Mutations in a minibinder against a bacterial short-chain dehydrogenase/reductase

A valine on a target helix, surrounded by hydrophobic binder side chains, was the most distinctive residue of the site. The target was a bacterial short-chain dehydrogenase/reductase (SDR) family domain-containing protein, and the binder was a 93-residue miniprotein. All structures and effects on binding were computed predictions, not measurements.

Target sequence: MIKPVAGFNRSLVRDLGPKGITVNTVHPGPTDTDMNPDGGPVSRIVGPGMAIGRYGKDYEIASVVAYPASPEAAFVTGADIVADGGFTA

Starting binder: EEFIFSNKIKGFNVIFNGKISPYYIDFSFKSGAAIIRSESGEILIITFPKNSKESLKIIKDLIIYISKILKKKDLSIKELKKEILKFLLKKLQ

Structure prediction before any mutation:
């Protein structure tokens, strides 16, 4: 079975899947941090260009990470999960 | 569950390329996962389906292995995946 080139993980996913190990990647977008806070000068330029219109919160990224890390996501492997408020849309 | 409660969610034993990030999270108490941030900010999540003493040890050993490499140089997401595969294939044989 051949995975698409954009699917990152031809070897890793395929070699570990039979052992029940999942491998996924989260791609966060602009996020409210001490160095780049929402409401600061960069966010006033970047935020309006995002579909959601604001930076993400740390707990919002944490929630996106929590699901693929959970036993409930055992069928999800090789996924690229974009959580960027529509920044790249 | 516990994620709903808290800005107090502890980070995983998460491997940084020298940067501190407020959105790293520790899920090891329930999930048996390694969560590793790449040089460019991608978050790699490697999860065992069963939470067992053996799985938790493998995850801890993986984190130690990758941490030692990252102390010497930054790794791209592709390089991280390669090192993780190398470690896990050896460990799971």
């Amino acid at each position: 079975m051949i995975k698409p080139v954009a699917g990152f993980n031809r070897s890793l996913v395929r070699d570990l899947g039979p052992k029940g190990i999942t491998v996924n990647t989260v791609h966060p977008g602009p996020t409210d941090t001490d160095m780049n806070p929402d409401g600061g000068p960069v966010s006033r330029i970047v935020g309006p260009g995002m579909a959601i219109g604001r930076y993400g919160k740390d707990y919002e990224i944490a929630s996106v990470v929590a699901y693929p890390a959970s036993p409930e996501a055992a069928f999800v492997t090789g996924a690229d999960i974009v959580a960027d408020g529509g920044f790249t849309a | 569950e516990e994620f709903i409660f808290s800005n107090k969610i502890k980070g995983f034993n998460v491997i940084f390329n020298g940067k501190i990030s407020p959105y790293y999270i520790d899920f090891s108490f329930k999930s048996g996962a390694a969560i590793i941030r790449s040089e460019s900010g991608e978050i790699l999540i490697i999860t065992f389906p069963k939470n067992s003493k053996e799985s938790l040890k493998i995850i801890k050993d993986l984190i130690i292995y990758i941490s030692k490499i990252l102390k010497k140089k930054d790794l791209s997401i592709k390089e991280l995946k390669k090192e993780i595969l190398k470690f896990l294939l050896k460990k799971l044989q």

The binder's fourth strand paired with a target strand, with Ile43, Ile45 and Thr47 making backbone hydrogen bonds to target Val26, Asn24 and Thr22, respectively. Binder Phe27, Ile35, Ile43 and Ile45 surrounded the helical valine, Val65, while the binder's second helix lay along target Leu12, Asp15, Leu16 and Lys19. Each variant mutated the baseline, the best binder so far, and was compared with it.

1. Together, p.Ile43Phe, p.Leu44Gln and p.Leu85Val were expected to hurt binding severely. Binder Ile43 had rested against target Val26, Pro28 and Val65, Leu44 had grazed the target strand, and helical Leu85 had covered target Leu12, Asp15 and Leu16. No reliable complex emerged. Crowding by phenylalanine or the shorter reach of valine may have contributed.

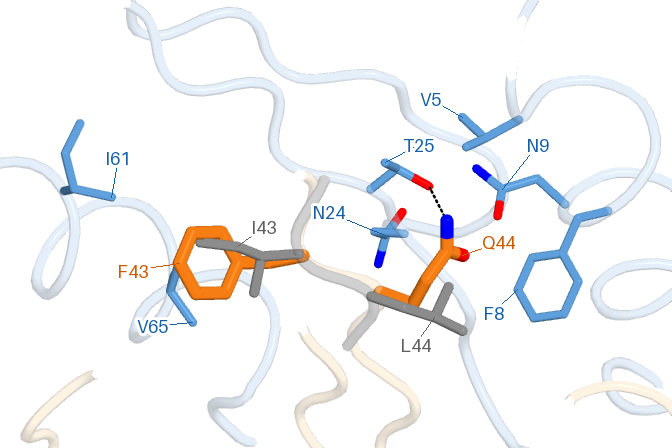
Binder p.Ile43Phe and p.Leu44Gln near target Asn24, Thr25 and Val65, with old side chains gray, new ones orange and target residues blue. Each close-up shows one of several predicted models, with close polar atoms joined by dashes; a bond that most other predictions lack is treated as absent in the text.

2. The combination of p.Phe27Leu, p.Ile43Pro and p.Leu85Lys was expected to hurt greatly, and the binder could not be placed with confidence. It removed a second-strand ring from target Val65 and Ala66, took a backbone NH from the pairing strand, and introduced charge where target leucines had been covered. Any of these could have mattered.

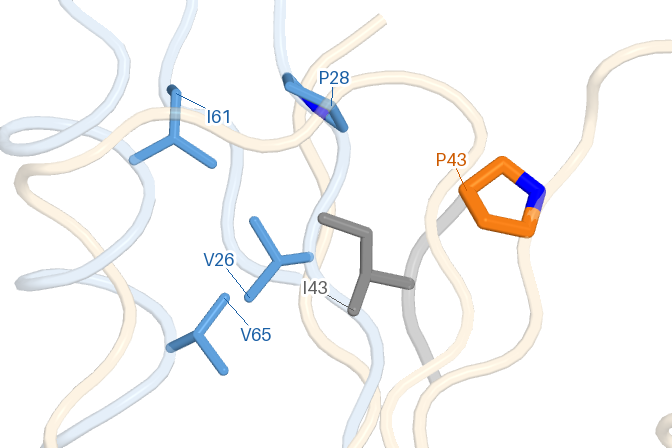
Binder p.Ile43Pro, overlaid on the earlier pose, beside target Val26, Pro28 and Val65.

3. Mutations p.Asn7Gly, p.Glu42Lys and p.Ile46Leu were also expected to hurt badly. Binder loop residue Asn7 had made no stable contact, whereas Glu42 and Ile46, on the pairing strand, had touched target Thr25 and Val23, respectively. The new arrangement was uncertain, and the effects of flexibility, charge reversal and altered branching could not be separated.

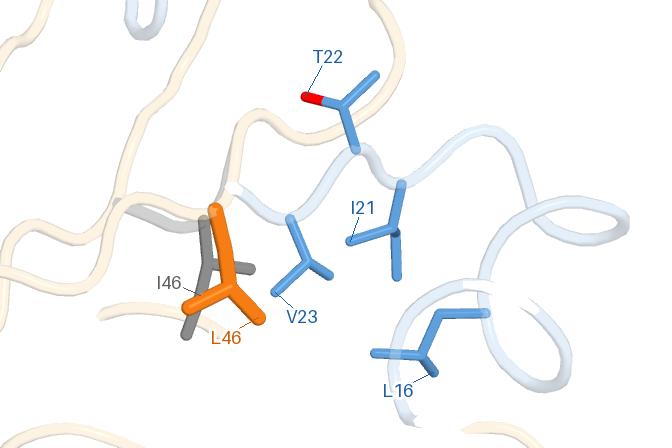
Binder p.Ile46Leu with target Leu16, Ile21 and Val23.

4. A variant carrying p.Tyr23Phe, p.Ile43Pro and p.Pro49Asp was expected to hurt. The binder sat differently, with Pro43 against target Ala69 instead of Val26, Pro28 and Val65. Second-strand position 23 lost target Thr33, and loop position 49 lost target Gly20. The missing backbone bond to target Val26 was consistent with proline disturbing the pairing.

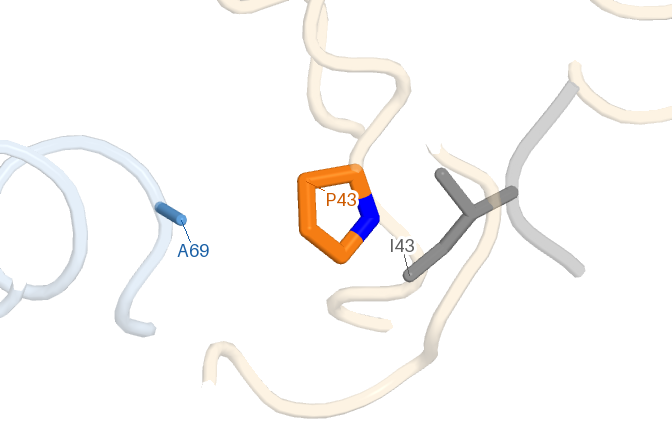
Binder p.Ile43Pro near target Ala69, with the old binder overlaid on the new pose.

5. Combining p.Tyr23Phe, p.Phe27His and p.Ile43Pro was expected to hurt as well. In a different orientation, binder Pro43 again met target Ala69, Phe23 lacked a steady partner, and the more polar His27 exchanged target Val65 and Ala66 for Met35. Proline remained a suspect, although it had not been tested alone here.

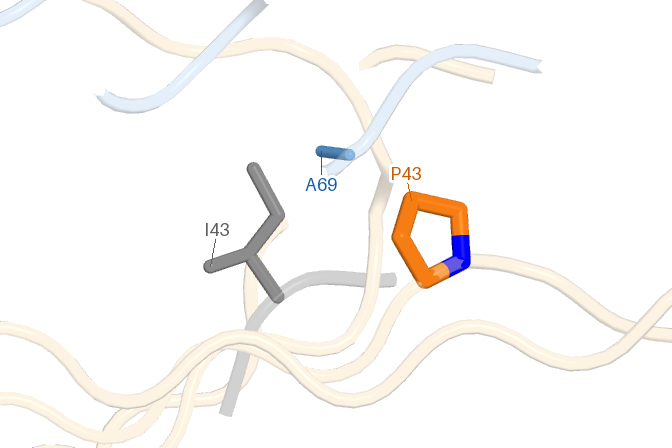
Target Ala69 beside binder p.Ile43Pro, with the old binder superimposed on the new pose.

6. Alone, p.Thr47Phe was expected to make little difference and was not kept. This strand position retained its backbone bond to target Thr22 and its contact with Ala69. It lost a hydrogen bond to the target Pro68 backbone, but the ring reached target Ser70 and Pro71, perhaps an even trade.

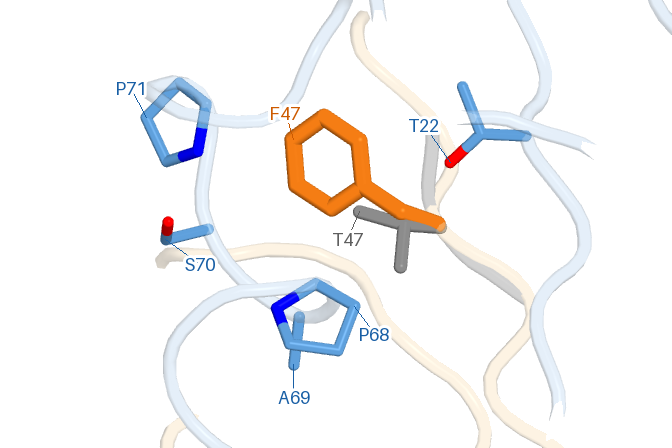
Binder p.Thr47Phe with target Thr22 and Pro68 through Pro71.

7. Jointly, p.Ile43Met, p.Pro49Tyr and p.Ile84His were expected to hurt. Binder Met43 preserved the isoleucine's contacts, and Tyr49 added hydrogen bonds to the target backbone at Gly20, Pro68, Ser70 and Ala73. However, the binder shifted, its helical position 84 lost a marginal contact with target Leu12, and Leu88 left target Leu16. Poorer helix packing may have outweighed the gains.

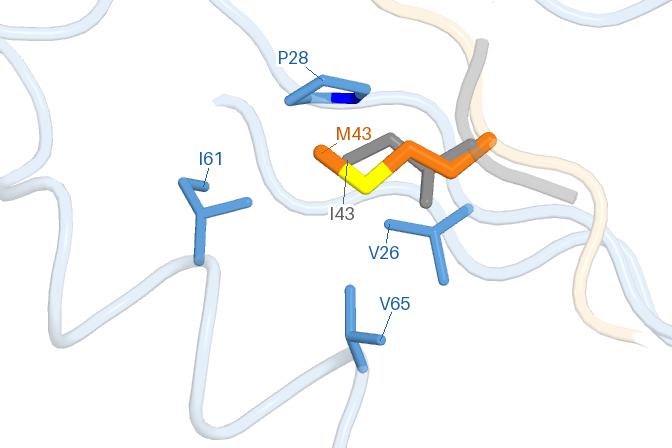
Binder p.Ile43Met with target Val26, Pro28 and Val65.

8. By itself, p.Ile46Leu was expected neither to help nor to hurt, and the baseline stood. Leucine covered target Val23 as isoleucine had, although binder Ile45 lost target Val26. This suggested that the damage in variant 3 required at least one of its other mutations.

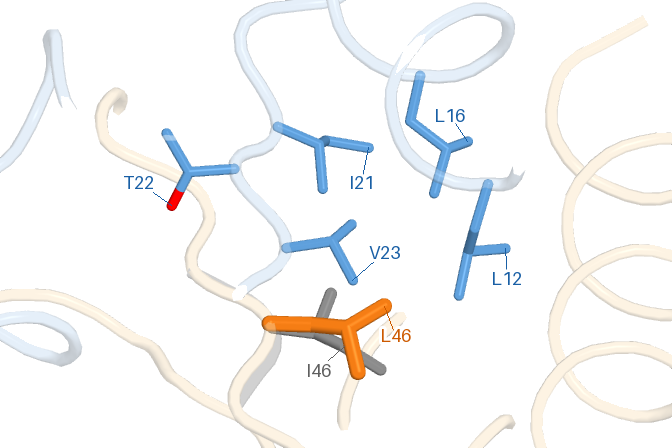
Binder p.Ile46Leu among target Leu12, Leu16, Ile21 and Val23.

9. At the same position, p.Ile46Thr was expected to hurt sharply, leaving no dependable binding geometry. Threonine kept the branching that suits a strand but was smaller and more polar, so target Val23 probably needed a fuller hydrophobic partner.

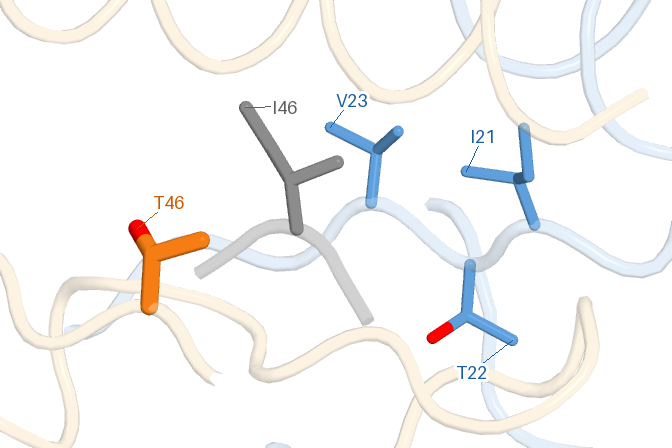
Binder p.Ile46Thr, overlaid on the earlier pose, near target Ile21, Thr22 and Val23.

10. The set p.Ile45Met, p.Leu85Ile and p.Leu88Ala was expected to hurt severely. Binder Ile45 had fitted among target Val26, Val65, Pro68 and Ala69, and both helical leucines had touched target Leu16. Placement became unreliable although every replacement was nonpolar, suggesting that size and shape mattered too.

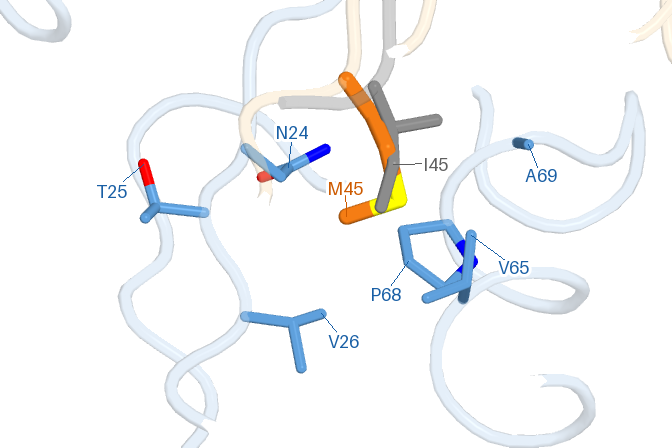
Binder p.Ile45Met with target Val26, Val65, Pro68 and Ala69.

11. Introducing p.Leu44Arg, p.Ile46Met and p.Lys81Arg was expected to hurt greatly. Binder Leu44 and Ile46 had lain by target Val23, and helical Lys81 against target Leu12. Arginine may have suited these nonpolar surroundings poorly, but no trustworthy complex was available to check this.

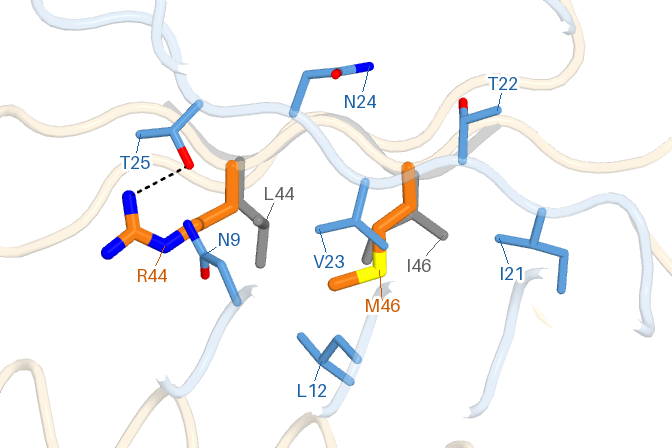
Binder p.Leu44Arg and p.Ile46Met near target Asn9, Leu12 and Val23.

12. The single mutation p.Ile45Pro was expected to hurt. Proline kept a backbone bond to target Asn24 and contacts with Val26, Pro68 and Ala69, but no longer reached Val65. That loss, or proline's poor fit in strands, plausibly outweighed new contacts elsewhere, including binder Ile9 with target Ala66.

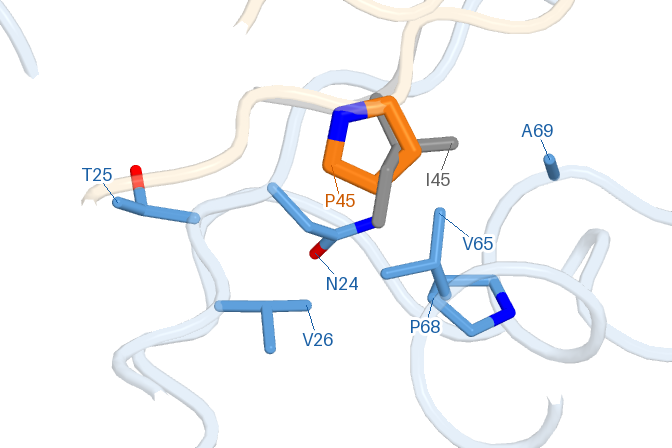
Binder p.Ile45Pro with target Asn24, Val26 and Val65.

13. Made together, p.Phe27Trp, p.Ile35Leu and p.Ile43Lys were expected to hurt badly. The original residues, on the binder's second, third and fourth strands, had converged on target Val65. The variant found no convincing position, possibly because this cluster could not accommodate extra bulk or a charge.

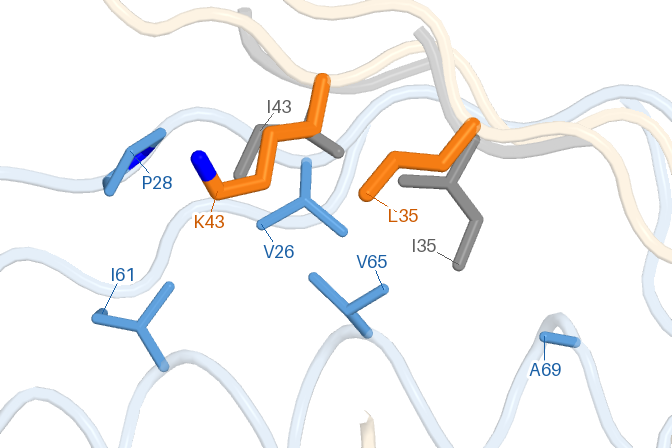
Binder p.Ile43Lys and p.Ile35Leu near target Val26, Pro28 and Val65.

14. The combination of p.Lys19Ile, p.Ile46Leu and p.Lys78Glu was expected to help, and it became the baseline. Binder position 19, on the first strand, still had no stable contact, Leu46 stayed on target Val23, and helical Glu78 newly brushed target Asn9. The binder shifted, bringing Glu42 onto target His27 and Ile45 off target Val26. Since Leu46 alone had been neutral, the gain probably involved one or both lysine replacements.

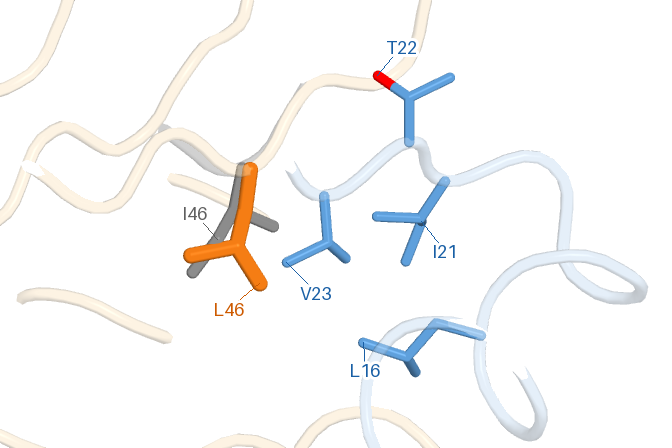
Binder p.Ile46Leu beside target Leu16, Ile21 and Val23.

15. On this new baseline, p.Ile4Lys, p.Ile43Ala and p.Leu85Lys were expected to hurt severely. Binder loop position 4 had no steady partner either way. Ala43 kept the backbone bond to target Val26 but lost Pro28 and Val65. Binder Lys85 gained a salt bridge to target Asp15 and a hydrogen bond to Ser11 while losing Leu16. The polar gains apparently did not replace the hydrophobic packing.

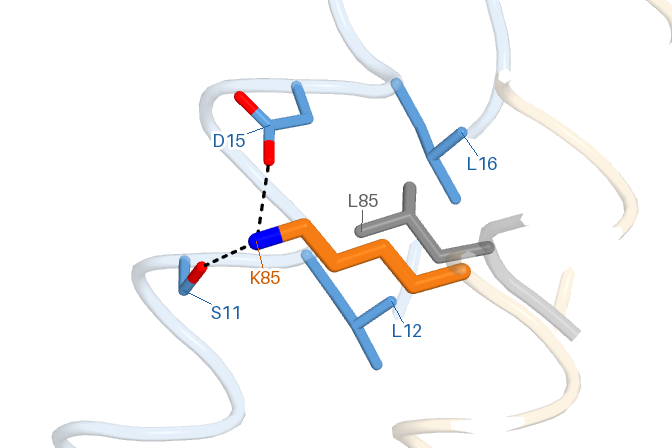
Binder p.Leu85Lys with target Ser11, Leu12, Asp15 and Leu16.

16. In the third strand, p.Ser38Met was expected to hurt. Neither residue consistently touched the target, and binder Ser31 and Thr47 gained hydrogen bonds to target Ala69 and Thr22, respectively. The contacts did not explain the result.

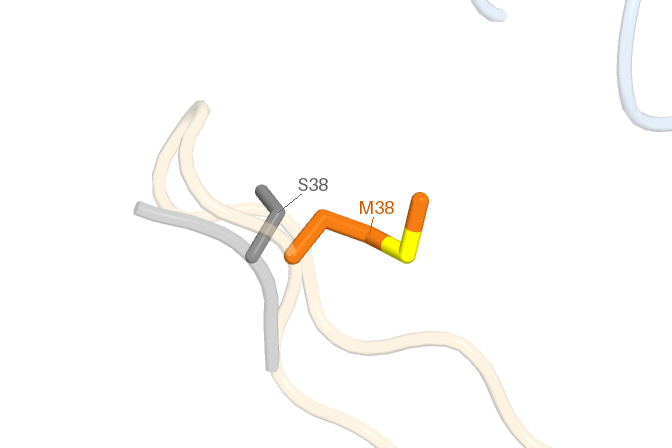
Binder p.Ser38Met, with no target residue close enough to draw.

17. Mutation p.Leu46Gln was expected to hurt greatly. A polar amide replaced the leucine that had covered target Val23, and the binder's placement became uncertain. As with threonine, the result pointed to a need for hydrophobicity at this strand position.

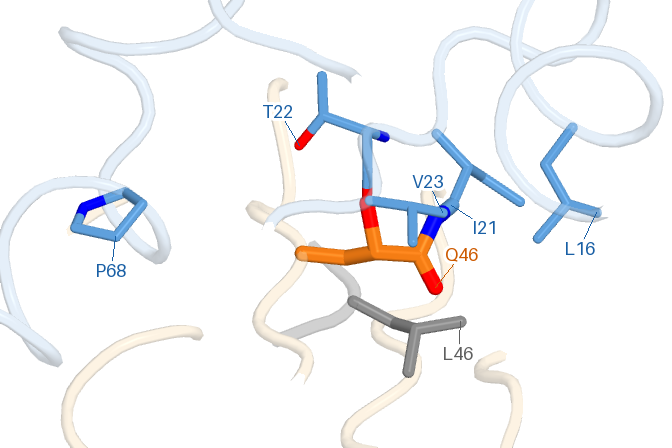
Binder p.Leu46Gln near target Leu16, Ile21 and Val23.

18. The loop mutation p.Pro22Lys was expected to help and was carried forward. Neither the baseline's proline nor the lysine held a target contact, so the effect was probably indirect, perhaps through a freer backbone. Binder Lys8 now met target Asp58, Ser31 regained its bond to the target Ala69 backbone, and Ile43 settled back against target Val26.

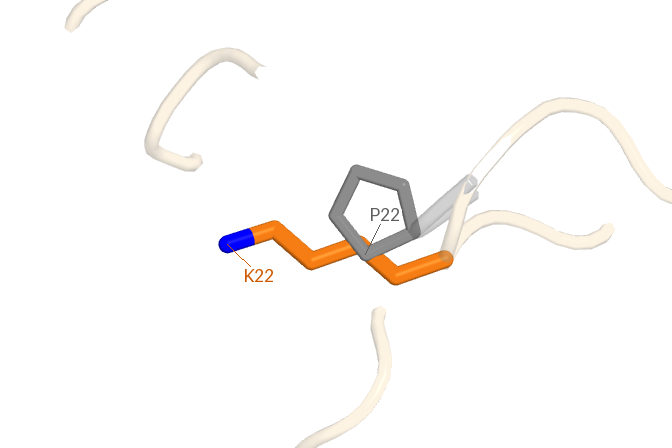
Binder p.Pro22Lys, with no target residue near enough to show.

19. In another loop, p.Lys8Leu was expected to hurt. The side chain moved from target Asp58 to Val65, and the binder shifted. Binder Phe12 also reached target Val65, among other gains, but Ile43 lost its packing against target Val26 and Phe48 left target Gly20. Lysine may have better suited the acidic neighbour, although no salt bridge was modelled.

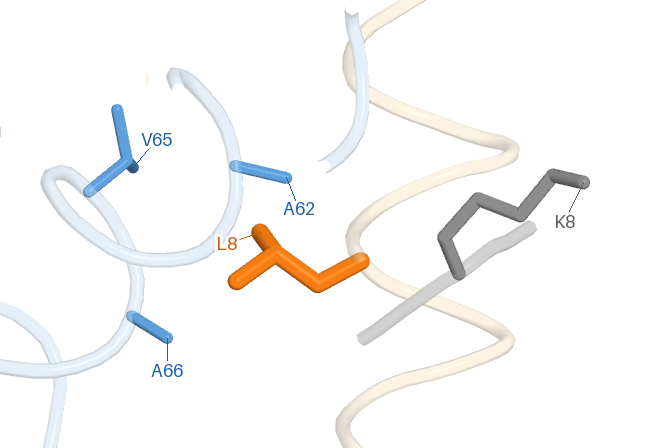
Binder p.Lys8Leu near target Ala62, Val65 and Ala66, with the old binder overlaid on the new pose.

The best design was variant 18, which carried p.Lys19Ile, p.Pro22Lys, p.Ile46Leu and p.Lys78Glu. Together these were expected to help greatly relative to the start, and the interface was predicted with confidence.

Final binder: EEFIFSNKIKGFNVIFNGIISKYYIDFSFKSGAAIIRSESGEILILTFPKNSKESLKIIKDLIIYISKILKKKDLSIEELKKEILKFLLKKLQ

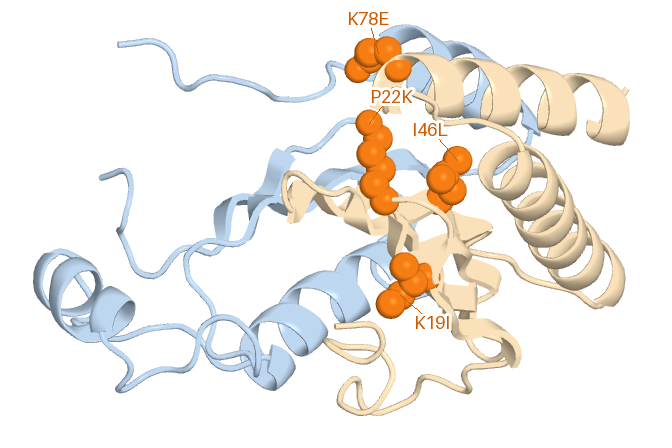
The final complex, with the target pale blue, the binder pale orange and side chains that differ from the start as orange spheres.

Overall, the predictions favored a binder strand paired through positions 43, 45 and 47 with target Val26, Asn24 and Thr22. They favored isoleucine at binder positions 43 and 45 against target Val65, and isoleucine or leucine at 46 against target Val23, while position 47 accepted threonine or phenylalanine. The best design also kept helical Leu85 and Leu88 over target Leu16, although neither was mutated alone, and lysine was preferred at binder loop positions 8 and 22. The clearest things to avoid were polar residues at 46, proline at 45, leucine at 8 and methionine at 38. Combined mutations also argued against crowding the cluster around target Val65 or trading hydrophobic packing for extra polar bonds.